# Fitting a minibinder to a DUF1311 domain

Covering a greasy patch of protein is easier than satisfying the polar groups around it, which must give up water to accept a partner. That is the problem posed by this mostly helical site on a DUF1311 domain-containing protein from Elioraea. Our 71-residue minibinder approaches it with two helices and the loop between them.

All structures and substitution effects here come from computer prediction, not measurement.

Target: MRSLLLNAAAFVAVGLASSQAAAQACANAREKAAFDLRALQTHLMVGALSCGMHDRYNAFVTRFQSDLAGAHRHLTGYFNRVHGRSAQRDLNQYITALANAQSQEGIRLGSDFCGKVGPMFDRVMSVGANADLLAISAEANLPQAYAVRSCDLRTAETPSRTGTQRR

Starting binder: MDVVDEIVEKFFEGNKPNGEDDFVAALEKLPPEEREQVLFAVMARLSSEDPNFKIDTEFFERLDKVVEEKA

Each design is built on the running best and compared with it. Substituted residues always belong to the binder, and the partners they contact belong to the target.

## A44L + S47K

In helix 3, Ala44 grazes the target's Met45, Ile95 and Ala99, and Ser47 brushes Gln41 and Tyr57. With A44L + S47K in place, the binder is predicted to fall far behind the starting design. No reliable binding mode emerges. These positions may lack room for longer side chains.

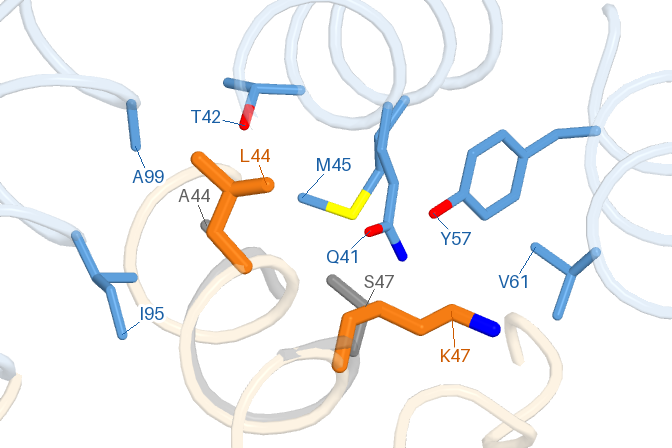
A44L and S47K near the target's Gln41, Met45, Tyr57 and Ile95, with old side chains gray, new ones orange and target residues blue. The close-ups each come from a single predicted structure, whose polar contacts are dashed; the text goes by what most predictions agree on, which may be fewer bonds.

## F40M + F53W + I55E

Phe40, in helix 3, rests on the target's Val46, Leu49 and Ser103. In the loop, Phe53 skims Val61, while Ile55 lies against Leu49, His54 and Tyr57 and makes a backbone hydrogen bond to Asn58. Once all three substitutions are in, predicted affinity is lower, and the binder's placement is uncertain. Putting a charge in Ile55's greasy niche is one plausible cause.

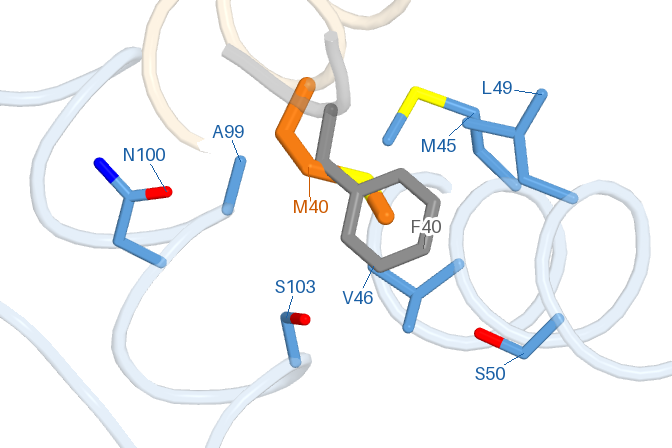
F40M beside the target's Val46, Leu49 and Ser103.

## N52Q + I55L

The loop's Asn52 hydrogen-bonds to the target's Gln65, and Ile55 occupies its niche. This variant is modelled to bind about as strongly as the running best, which stays. Gln52 trades the hydrogen bond for simple contact. Leu55 keeps all of isoleucine's partners, suggesting that a similar hydrocarbon will do.

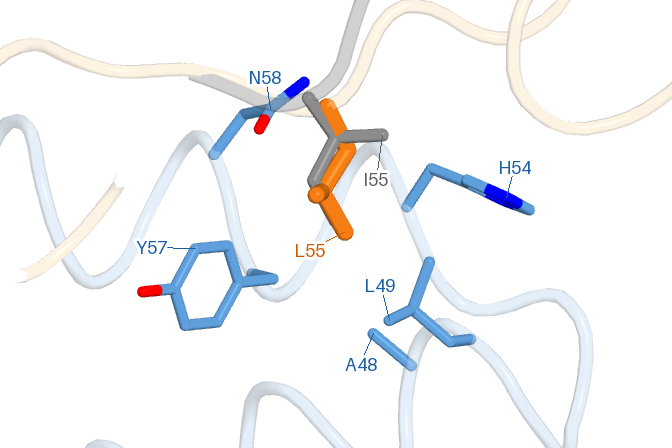
I55L among the target's Leu49, His54, Tyr57 and Asn58.

## Q37D + P51E

Gln37, in helix 3, only just reaches the target's Asn100 and Gln104, and the loop's Pro51 sits on Ala69. Predicted affinity comes out roughly level, so neither substitution is kept. Asp37 settles against Asn100 and Glu51 against Gln65, apparently for no net gain.

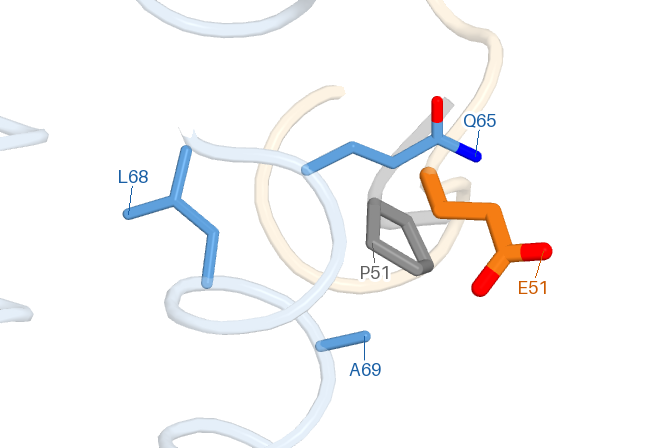
P51E near the target's Gln65, Leu68 and Ala69.

## S47R + P51L

Ser47 lightly touches the target's Gln41 and Tyr57, and Pro51 contacts Ala69. Applied to this binder, S47R + P51L is predicted to harm binding. The model finds no convincing arrangement. Arginine may crowd position 47, though leucine could also disturb the loop.

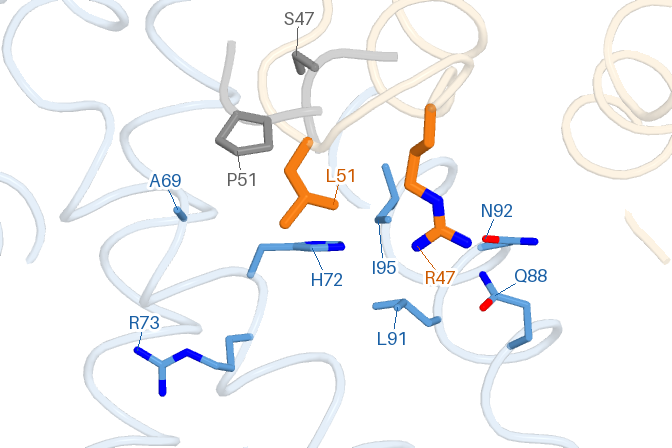
S47R and P51L, laid onto the earlier design's pose, near the target's Ala69, His72, Asn92 and Ile95.

## E36R + S48A

In helix 3, Glu36 has no lasting partner, while Ser48 leans on the target's Arg38 and hydrogen-bonds to His72 through its backbone. With both substitutions included, the binder is expected to outbind the running best, and replaces it. Ala48 keeps the backbone bond and meets Ile95, a sensible partner for a methyl group. Arg36 grazes Ser50. Either could be responsible.

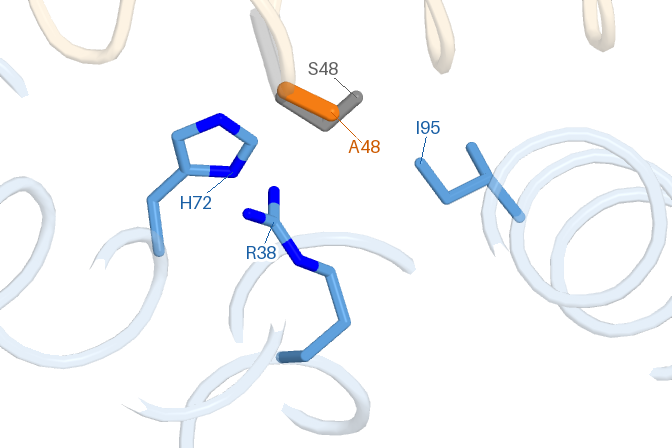
S48A among the target's Arg38, His72 and Ile95.

## Q37N + F40L

Gln37 is barely in reach of the target's Asn100 and Gln104, and Phe40 covers Val46, Leu49 and Ser103. With Q37N + F40L in place, the binder appears to match the running best in the model, and is set aside. Asn37 contacts Asn100, and Leu40 retains only Leu49. New contacts elsewhere, including the binder's Ala44 on the target's Met45, may compensate.

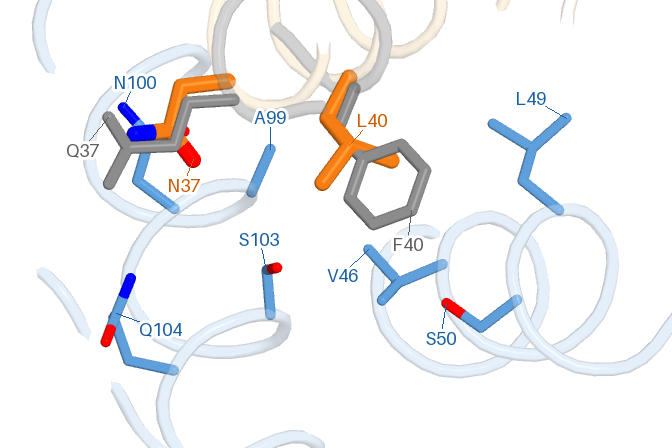
F40L and Q37N near the target's Val46, Leu49, Asn100 and Gln104.

## S47W + A48H + N52H

Ser47 now hydrogen-bonds to the target's Tyr57, Ala48 engages His72 and Ile95, and Asn52 bonds to Gln65. Once these substitutions are made, computed affinity drops. Yet Trp47 adds contact with Met45, and His48 gains side-chain bonds to Arg38 and His72. His52 loses the Gln65 bond. That loss alone is an unconvincing explanation, since the Gln52 design tolerated it, so the added bulk may be costly.

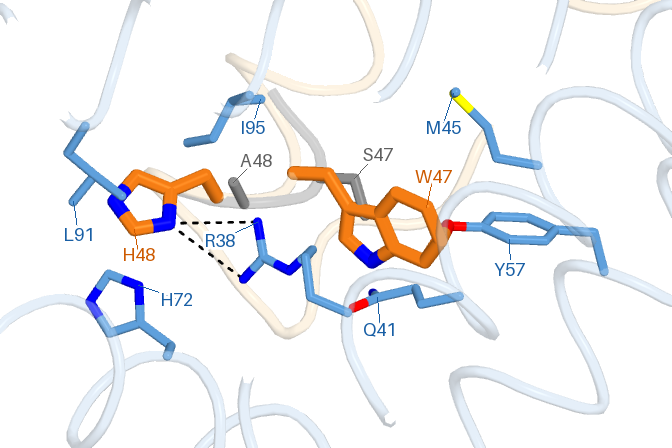
A48H and S47W near the target's Arg38, Met45, Tyr57 and His72.

## I7V + F40Y + K54R

Ile7, in helix 1, has no regular target contact. Phe40 covers the target's Val46, Leu49 and Ser103, and the loop's Lys54 lies along Asn58 and Thr62. This variant is predicted to bind more strongly and becomes the running best.

Tyr40 preserves the ring's contacts and adds a hydrogen bond to Ser50. Arg54 reaches Val61 and bonds to Thr62 and Gln65, as suits a guanidinium group with several donors. Val7 stays out of contact. Adding polar bonds without sacrificing packing probably helps, though the contributions cannot be separated.

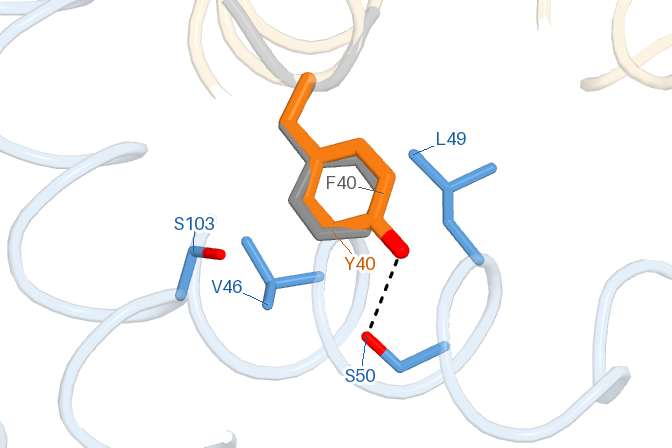
F40Y with the target's Val46, Leu49, Ser50 and Ser103.

## Q37N + I55A

Gln37 now rests on the target's Asn100, and Ile55 nestles among Met45, Leu49, His54 and Tyr57. Predicted affinity goes down, and the pair is dropped. Asn37 keeps its partner, but Ala55 holds only the backbone bond to Asn58. Since Q37N appeared in an earlier neutral design, the emptied niche is the likelier cause.

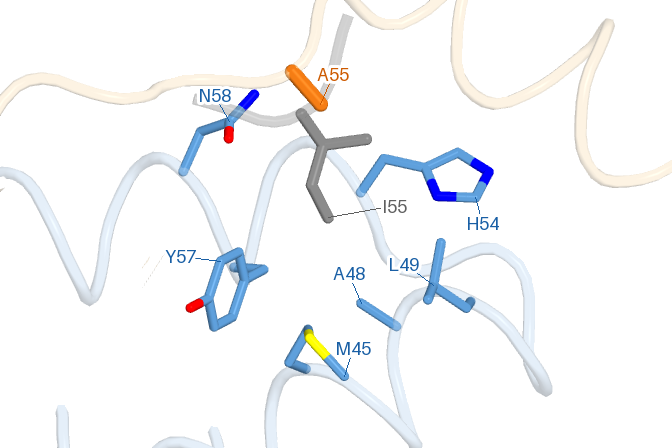
I55A near the target's Met45, Leu49, His54 and Tyr57.

## D5N + R45W

Asp5, in helix 1, brushes the target's Gln93 and Thr96, while Arg45, in helix 3, lies across Asn92 and Ile95. D5N + R45W is predicted to be detrimental. Both new residues hydrogen-bond to Thr96, and Trp45 also bonds to Asn92's backbone. However, the binder's Ser47 loses a bond to Gln41 and its Ile55 leaves Met45, so local gains may come at the expense of the wider fit.

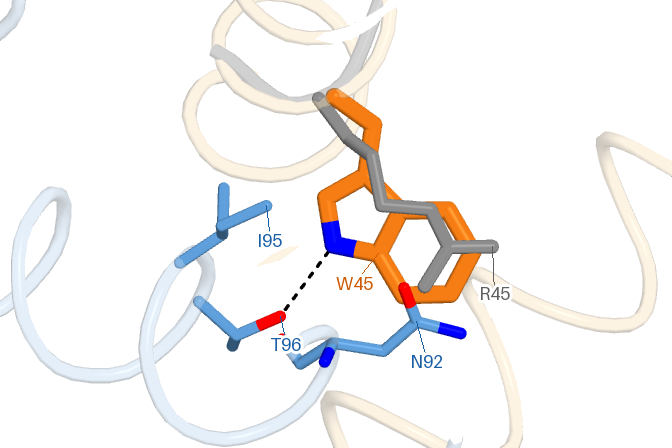
R45W beside the target's Asn92, Ile95 and Thr96.

## R54K + F60Q

Arg54 bonds to the target's Thr62 and Gln65, and Phe60, in helix 4, sits on Leu49 and His54. Carrying this pair, the binder is expected to underperform the running best. It shifts on the target, and Lys54 makes neither hydrogen bond. Gln60 keeps its neighbors and bonds to Leu49's backbone, but is probably poorer cover for a leucine. Both changes may contribute.

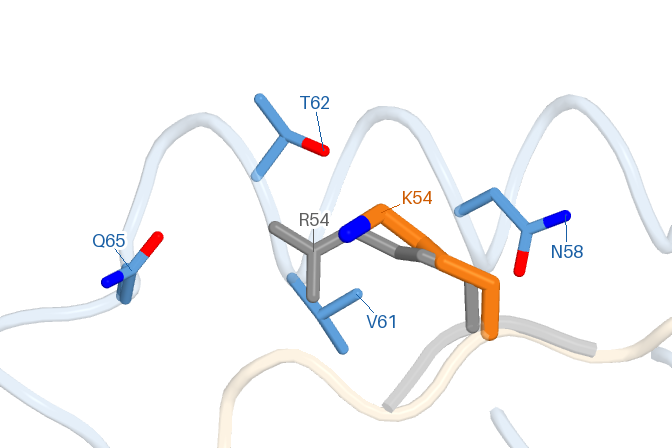
R54K near the target's Asn58, Val61, Thr62 and Gln65.

## Q37D + L39A

Gln37 contacts the target's Asn100, while nearby Leu39 has no steady partner. With Q37D + L39A in place, the binder is predicted to outbind the running best, and both are carried forward. Asp37's carboxylate adds a hydrogen bond to Gln104, and the binder's Arg36 gains Ile107, although its Ile55 slips off Met45 and Leu49. Ala39 makes no contact. Q37D brought no gain alongside P51E, so context or an indirect effect of L39A may matter.

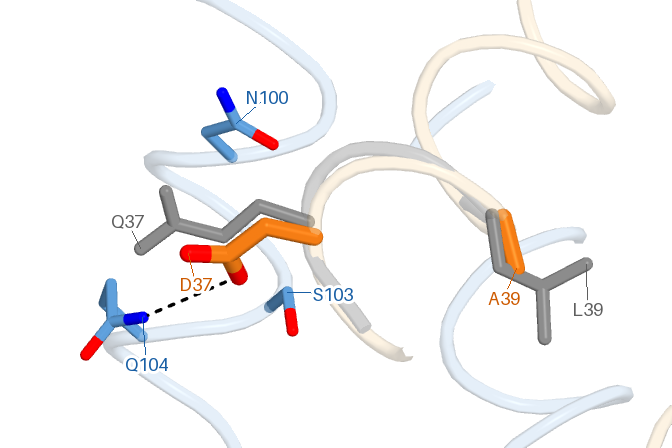
Q37D and L39A, shown with the target's Asn100, Ser103 and Gln104.

## F11Y + T57D

Phe11, in helix 1, makes no sustained target contact. Thr57, in helix 4, touches and hydrogen-bonds to the target's His54. Once both substitutions are in, predicted affinity rises, giving a new running best. Tyr11 remains out of contact, and Asp57 keeps the His54 bond but sits near the like charge of the target's Asp55. The contacts do not explain this gain.

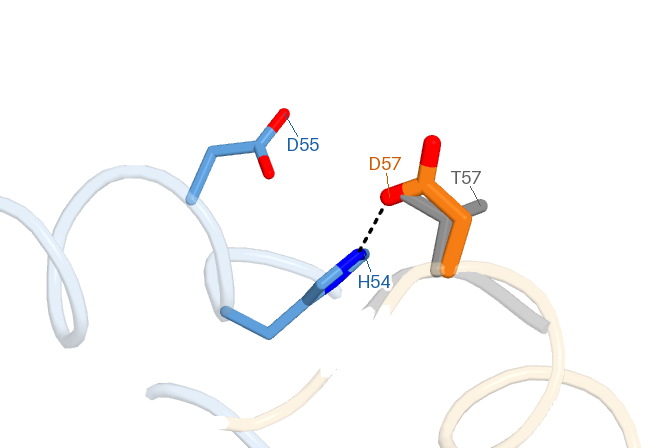
T57D beside the target's His54 and Asp55.

## E58A + A71N

Neither Glu58, in helix 4, nor the terminal Ala71 holds on to the target. The variant is modelled to bind about as well as the running best and is not adopted. The new residues also lack partners, which fits the neutral result.

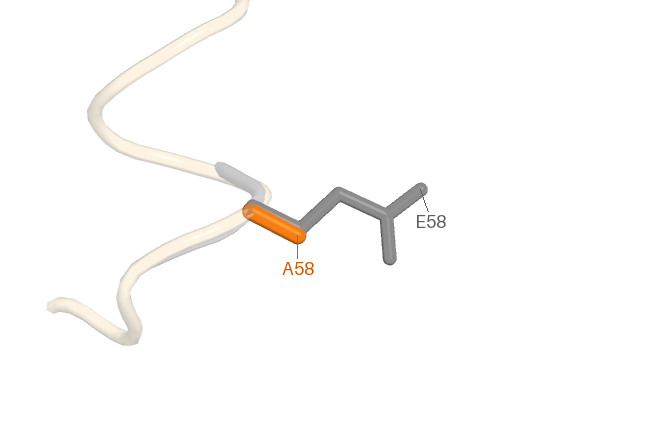
E58A, with no target residue close enough to draw.

## F53K + I55K + D57E

Phe53 skims the target's Val61, Ile55 rests on His54 and Tyr57, and Asp57 bonds to His54. This trio is predicted to be severely detrimental. Lys53 has no partner, and Lys55 abandons the niche for Asn58 and Thr62. Glu57 loses the His54 bond yet stays near the target's Asp55. Losing both holds on His54 while keeping the repulsion plausibly explains the drop.

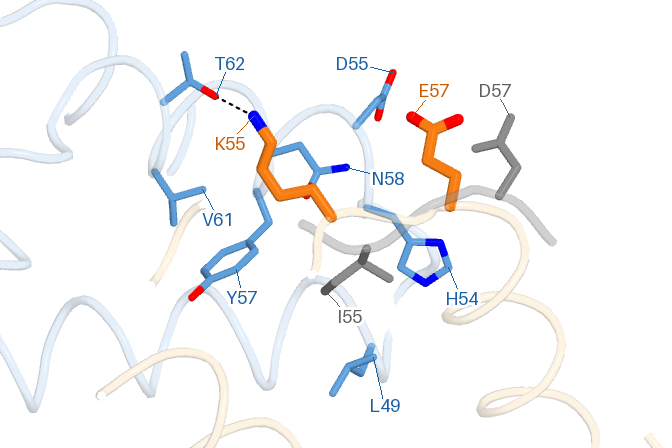
I55K and D57E near the target's His54, Asp55, Tyr57 and Thr62.

## What the target asks of a binder

The best design overall comes from F11Y + T57D and also carries I7V, E36R, Q37D, L39A, F40Y, S48A and K54R. Its interface is confidently modelled, and its predicted binding is far better than the start's.

Final binder: MDVVDEVVEKYFEGNKPNGEDDFVAALEKLPPEERRDVAYAVMARLSAEDPNFRIDDEFFERLDKVVEEKA

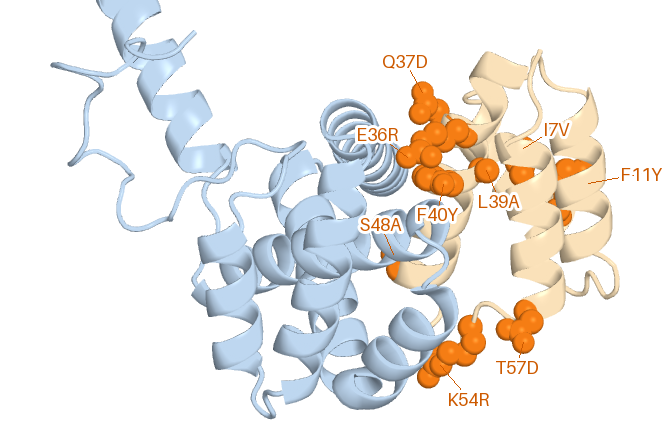
The final complex, with the target pale blue, the binder pale orange and side chains that differ from the start as orange spheres.

The predictions favor hydrophobic cover for the target's Met45, Val46 and Leu49, supplied by the binder's Tyr40, Met43 and Phe60. Tyrosine at 40 also offers a hydrogen bond to the target's Ser50. Binder position 55 appears to want isoleucine or leucine against the target's His54 and Tyr57.

Around that core, the predictions favor polar partners: the binder's Arg54 for the target's Thr62 and Gln65, Asp37 for Gln104, Arg36 for Ser103, Arg45 for Asn92, Ser47 for Gln41 and Tyr57, and Asp57 for His54.

They argue against bulky residues at binder positions 44, 47 and 48, tryptophan at 45, and alanine or a charge at 55. Because every design combined substitutions, these preferences remain inferences, and extra contacts alone do not guarantee better predicted binding.